# Designing a minibinder for a molybdopterin-binding protein

The target is a molybdopterin-binding protein from Coriobacteriia, possibly a single domain of it.

Target sequence: MIPPVQGAAGQVLHLKGTAYDFGHRIAAIQFSLDEGEHWTTRPTEGTSDYQNVVWTLDFTPPRAGTYRMHVRSVNERGEASPQPALVEFDIR

Starting binder: MLVNIVLVTEDGRELVRRLEVPENEVPEAARRFARESGEPIKGVVVEVFPDPEDDGFYYPYILFLRPEQLLQ

Backbone model:
Amino acid sequence: MIPPVQGAAGQVLHLKGTAYDFGHRIAAIQFSLDEGEHWTTRPTEGTSDYQNVVWTLDFTPPRAGTYRMHVRSVNERGEASPQPALVEFDIR
Amino acid sequence: MLVNIVLVTEDGRELVRRLEVPENEVPEAARRFARESGEPIKGVVVEVFPDPEDDGFYYPYILFLRPEQLLQ
């Protein structure tokens, strides 16, 4: 387990990651702050099925506390990655 | 690039391998770990440790591996 991201309420946190789907193009990255109940979608551009997709996200936590963000990819066929990744935040 | 490759088994256990590989080798390293585990794998997540010389956070590495791809 990697350590949680450290930050402060109102601080813009710049996340950057990678997605890859063997044999399929990544069409979007999805994020959830509510354990997967609701997903925000960020389309990706210029992708191919043989290359990693680098994605970015700016997250500004509104309050101090612990945040859990799930991140998943969605391919060209509308399939979400089977296991979302988890990023934890400790916000002061 | 230092990573934890986390395999999630069909019965909910996590198997973890930490390794340092170039980014472009991460997908194949994950496939190899999944195949070597001998377990039915539900999903794979790659956790990337921050590089102190990088000016941003570089995670998660999301790896979309389907069960049929792991058996090859």

All structures and binding effects here are model predictions, and experiments might show something different.

1. Q: What do R31Y, V45Y and E47R do together? Binder Arg31 rests on target Phe22, Val45 on target Gln83 and Ala85, and Glu47 grazes target Met1 and Ile2. A: Predicted binding is weaker, so the starting binder remains the working design. The mutant cannot be placed reliably on the target, leaving the cause open.

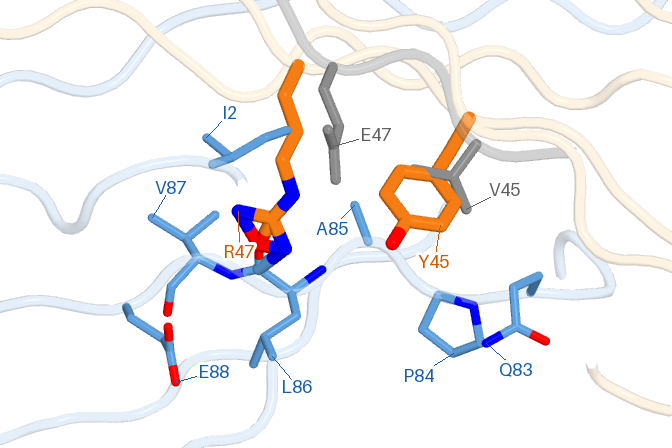
V45Y and E47R near target Ile2, Gln83 and Ala85, with old side chains gray, new ones orange and target residues blue. Dashes in these pictures mark polar contacts in a single prediction; the discussion ignores those that don't recur across predictions.

2. Q: How about E23Q and F57M? Binder Glu23 only brushes target Thr18 and Asn52, as Phe57 does target His14 and Lys16. A: Predicted binding is about the same, and neither is kept. Gln23 hydrogen-bonds to target Thr18 and Met57 lies against target His14 and Leu15, apparently for little net gain.

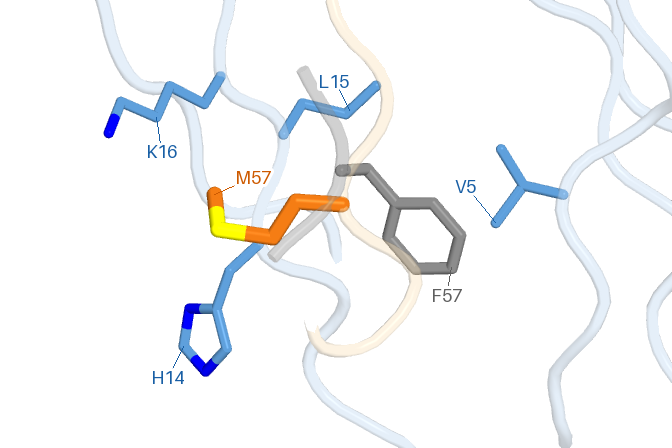
F57M near target His14, Leu15 and Lys16.

3. Q: What happens when R31V alone shortens the helix residue resting on target Phe22? A: The mutant is expected to bind about as well, and Arg31 stays. Valine still reaches the ring, suggesting that this contact needs no positive charge.

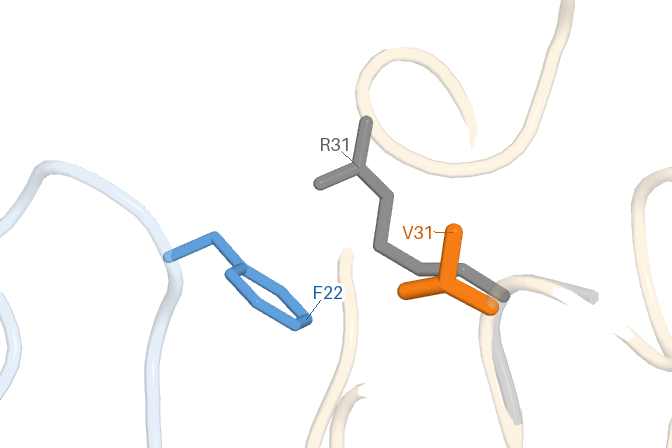
R31V beside target Phe22.

4. Q: What follows from V45A, F57D and R66Y? Binder Val45 meets target Gln83 and Ala85, and Phe57 skims target His14 and Lys16. Arg66, in a loop, salt-bridges to the target's Asp21, hydrogen-bonds to its Phe22 backbone and touches its His24. A: This is expected to be a weaker binder and is dropped. No dependable complex emerges; losing the salt bridge is one possible cause.

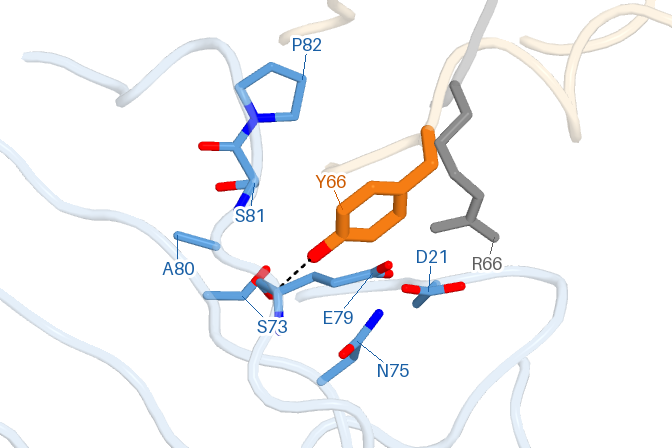
R66Y near target Asp21, Asn75 and Glu79.

5. Q: How do R31L, I62W and F64A fare? Binder Arg31 touches target Phe22. Ile62, on the fourth strand, pairs its backbone with target Thr18 and Tyr20 and contacts Ala19, Val71 and Arg72. Loop residue Phe64 bonds to the target's Tyr20 backbone and covers its Asp21 and Glu79 through Pro82. A: Predicted binding hardly changes, and none is retained. Leu31 keeps the ring contact, while Trp62 and Ala64 still pair with target Tyr20. Trp62 gains target Ser73 but loses the Thr18 bond, and Ala64 covers less, so gains and losses may cancel.

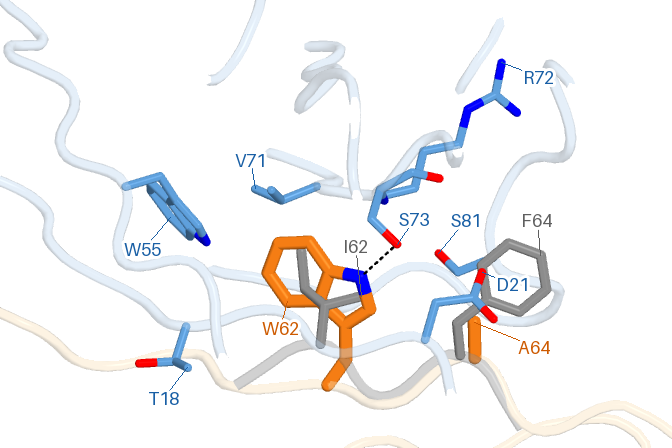
I62W and F64A near target Asp21, Arg72 and Ser73.

6. Q: What about P60I with F64N? Binder Pro60, on the fourth strand, bonds to the target's Thr18 backbone and contacts its Trp55 and Val87; Phe64 lies over target Asp21 and the Glu79 loop. A: Predicted binding is stronger, and both enter the working design. Ile60 adds contact with target Leu15 and a backbone bond to Lys16, plausibly through the amide hydrogen that proline lacks. Asn64 hydrogen-bonds to target Asp21 and the Glu79 backbone, which seems to suit this polar patch. Either substitution, or both, could be responsible.

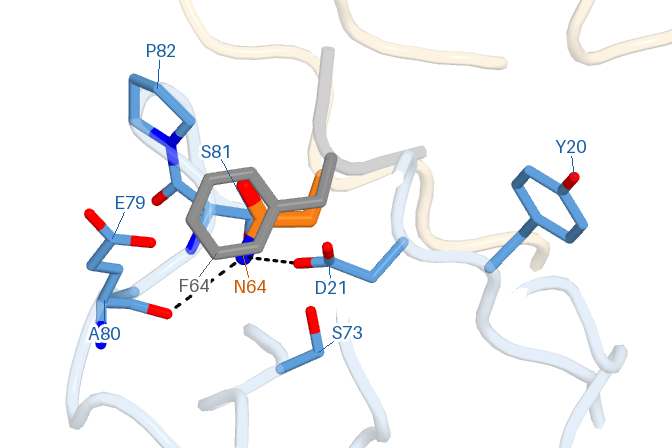
F64N among target Tyr20, Asp21, Glu79 and Ser81.

7. Q: Does I60L matter, where binder Ile60 sits against target Leu15, Trp55 and Val87? A: Expected binding is essentially unchanged, so Ile60 stays. Leucine preserves the backbone bonds and trades target Leu15 for Val71, suggesting that either branched hydrophobic side chain fits.

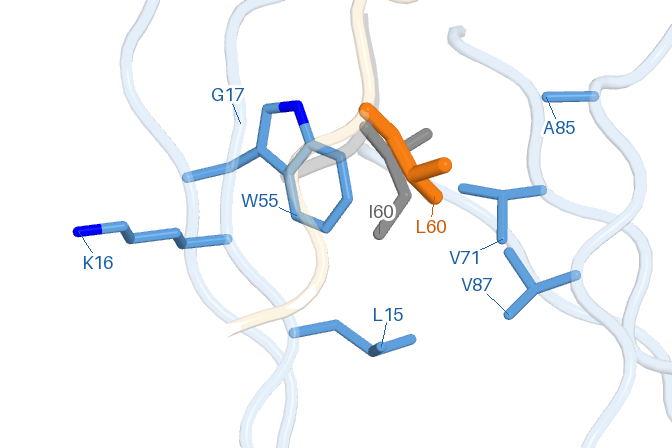
I60L among target Leu15, Trp55, Val71 and Val87.

8. Q: What does R66Y do alone? Binder Arg66 now salt-bridges to target Asp21 and Glu79, bonds to the Phe22 backbone and touches Pro82. A: The mutant is expected to be a weaker binder, and Arg66 remains. Tyrosine hydrogen-bonds to target Asp21 and Asn75, but a neutral ring probably cannot replace a positive charge between acidic residues.

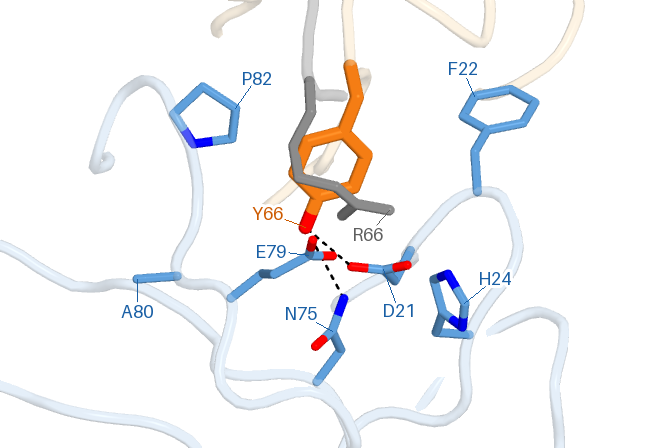
R66Y with target Asp21, Asn75, Glu79 and Pro82.

9. Q: What is the effect of F49Q and Y61N? Binder loop residue Phe49 contacts target Ile2, while strand residue Tyr61 lies on target Thr18 and Tyr20 and hydrogen-bonds to Asn52. A: Predicted binding is far weaker, and both are discarded. Gln49 makes no lasting contact, and Asn61 offers just a hydrogen bond to target Thr18. Lost aromatic packing at either position is a likely cause.

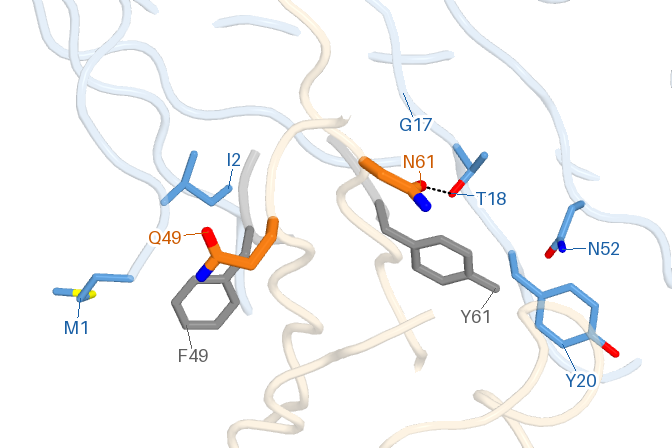
Y61N and F49Q near target Ile2, Thr18, Tyr20 and Asn52.

10. Q: What comes of G43S, on the binder's third strand, where glycine just skims target Pro82 and Gln83? A: A much weaker binder is expected, so Gly43 stays. Serine presses on target Gln83, binder Val8 loses its contact there, and binder Tyr61 and Ile62 lose target Tyr20 and Ile29, respectively. Even a small side chain may crowd this spot and shift the binder.

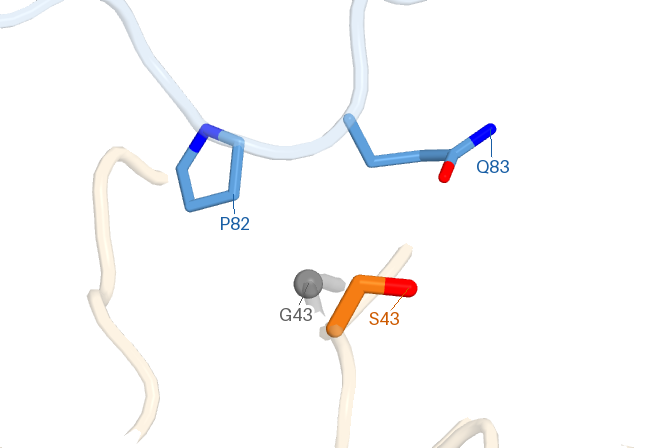
G43S beside target Pro82 and Gln83.

11. Q: How does the binder respond to R18W, E47M and Y59F? Its Arg18, on the second strand, has no regular target contact, Glu47 touches target Ile2, and loop residue Tyr59 lies on target Lys16 and Gly17. A: Predicted binding is much weaker, and the working design stands. With no trustworthy model of this complex, contacts cannot explain why.

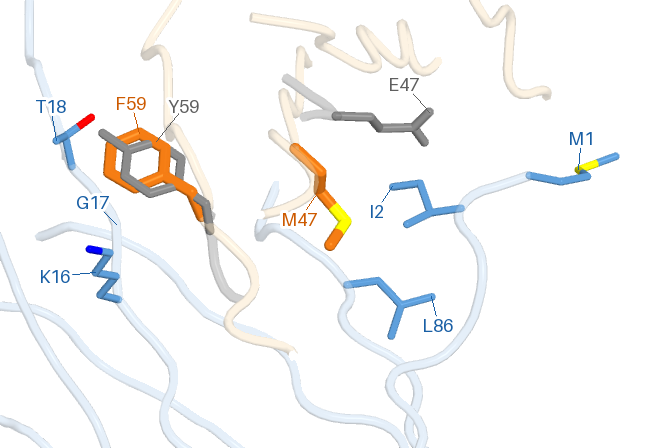
Y59F and E47M near target Ile2, Lys16 and Gly17.

12. Q: And N24K, R31Y and I62L? On the binder's first helix, Asn24 grazes target Asn52 and Arg31 meets target Phe22. Ile62 nestles among target Ala19, Ile29, Trp55, Val71, Arg72 and Ser73. A: This is expected to be a far weaker binder and is set aside. Lys24 finds no stable partner, Tyr31 scarcely reaches target Phe22, and Leu62 keeps its backbone bonds but loses target Ile29 and Ser73. Looser packing may be the cause, though no substitution can be singled out.

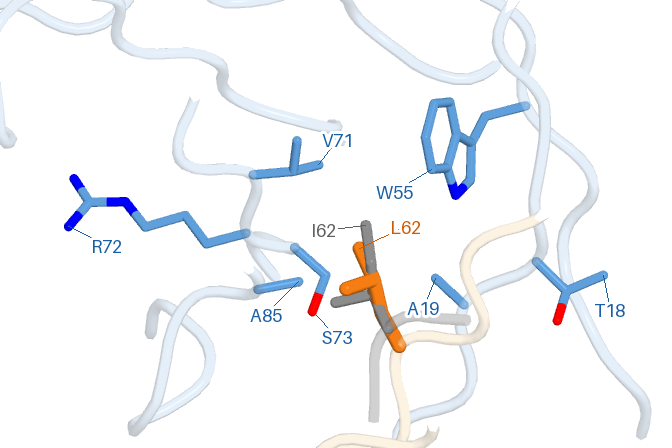
I62L among target Ala19, Trp55, Val71 and Ser73.

13. Q: What happens with R18G and I62K? Binder Arg18 has no steady partner on the target, whereas Ile62 fills the site around target Trp55 and Val71. A: Binding is predicted to be far weaker; neither is kept. The binder's placement is uncertain, but lysine could bury a charge, and glycine could destabilize the second strand.

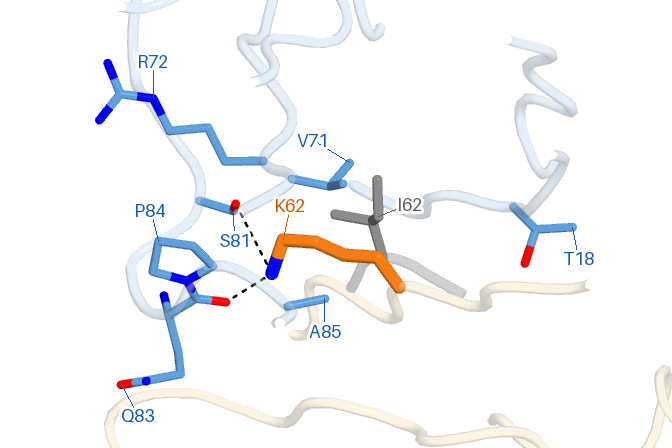
I62K near target Thr18, Val71 and Arg72.

14. Q: What does Q69I change? Binder Gln69, on the second helix, leans on target Phe22 and hydrogen-bonds to its backbone. A: The mutant is expected to be a stronger binder and becomes the working design. Ile69 gives up the hydrogen bond but keeps the packing, so a compact nonpolar side chain may suit the ring better.

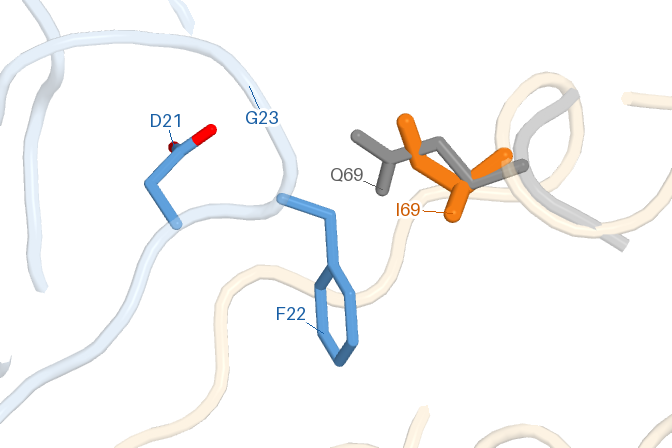
Q69I beside target Asp21, Phe22 and Gly23.

15. Q: How do V16T, F57E and Y58M play out? Binder Val16, on the second strand, makes no consistent target contact. In a loop, Phe57 brushes target His14, while Tyr58 contacts target Ile2, Pro4 and Val5 and bonds to the Pro4 backbone. A: Predicted binding is stronger, and all three are carried forward. Glu57 salt-bridges to target Lys16, Met58 settles against target Ile2, Val5 and Val87, and Thr16 stays uninvolved at the interface. Charge pairing and flexible hydrophobic packing may both help, but their shares are unknown.

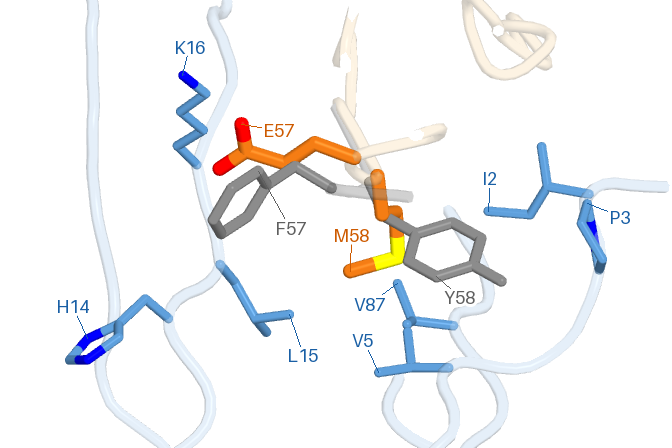
Y58M and F57E near target Ile2, Val5, Lys16 and Val87.

16. Q: What results from E47L and I69F? Binder Glu47, on the third strand, hydrogen-bonds to the target's Met1 backbone and touches its Ile2; Ile69 rests on target Phe22. A: A far weaker binder is expected, and both are rejected. No convincing bound structure appears, so a lost hydrogen bond or an oversized ring are only guesses.

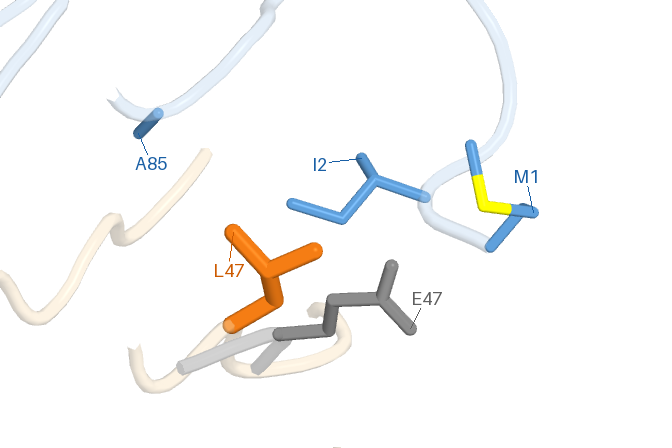
E47L near target Met1, Ile2 and Ala85.

The best design overall is mutant 15, carrying V16T, F57E, Y58M, P60I, F64N and Q69I. Its predicted binding is far stronger than the starting binder's, and its interface is modelled with confidence.

Final binder: MLVNIVLVTEDGRELTRRLEVPENEVPEAARRFARESGEPIKGVVVEVFPDPEDDGEMYIYILNLRPEILLQ

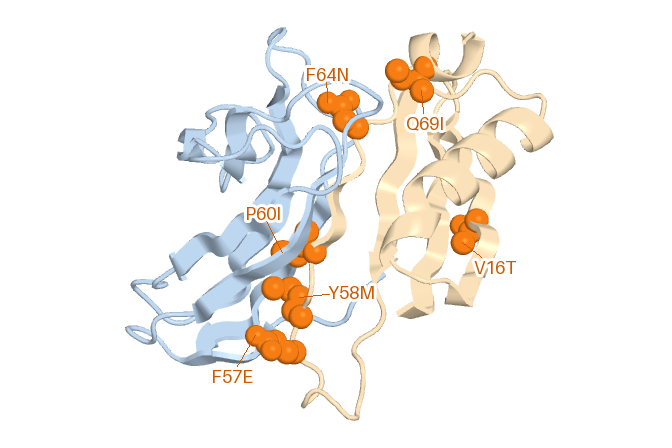
The final complex, with the target pale blue, the binder pale orange and side chains that differ from the start as orange spheres.

The predictions favor a binder that pairs its backbone at positions 60, 62 and 64 with target Lys16, Thr18 and Tyr20. Isoleucine or leucine suits binder position 60, and isoleucine suits 62, both facing the hydrophobic patch around target Trp55. Tryptophan at 62 is tolerated in one combination.

Around that strand, the favored binder offers Arg66 and polar Asn64 to target Asp21 and Glu79, acidic Glu57 to target Lys16, and nonpolar Met58 to target Ile2, Val5 and Val87. Target Phe22 appears to prefer compact hydrophobic contact from binder Ile69, and accepts arginine or valine at binder position 31.

The clearest things to avoid are serine in place of binder Gly43 and tyrosine in place of Arg66. With less certainty, because the substitutions come in groups, the predictions also favor keeping the binder's aromatic Phe49 and Tyr61, leaving its Arg18 and Glu47 alone, and avoiding tyrosine at 31 and leucine or lysine at 62.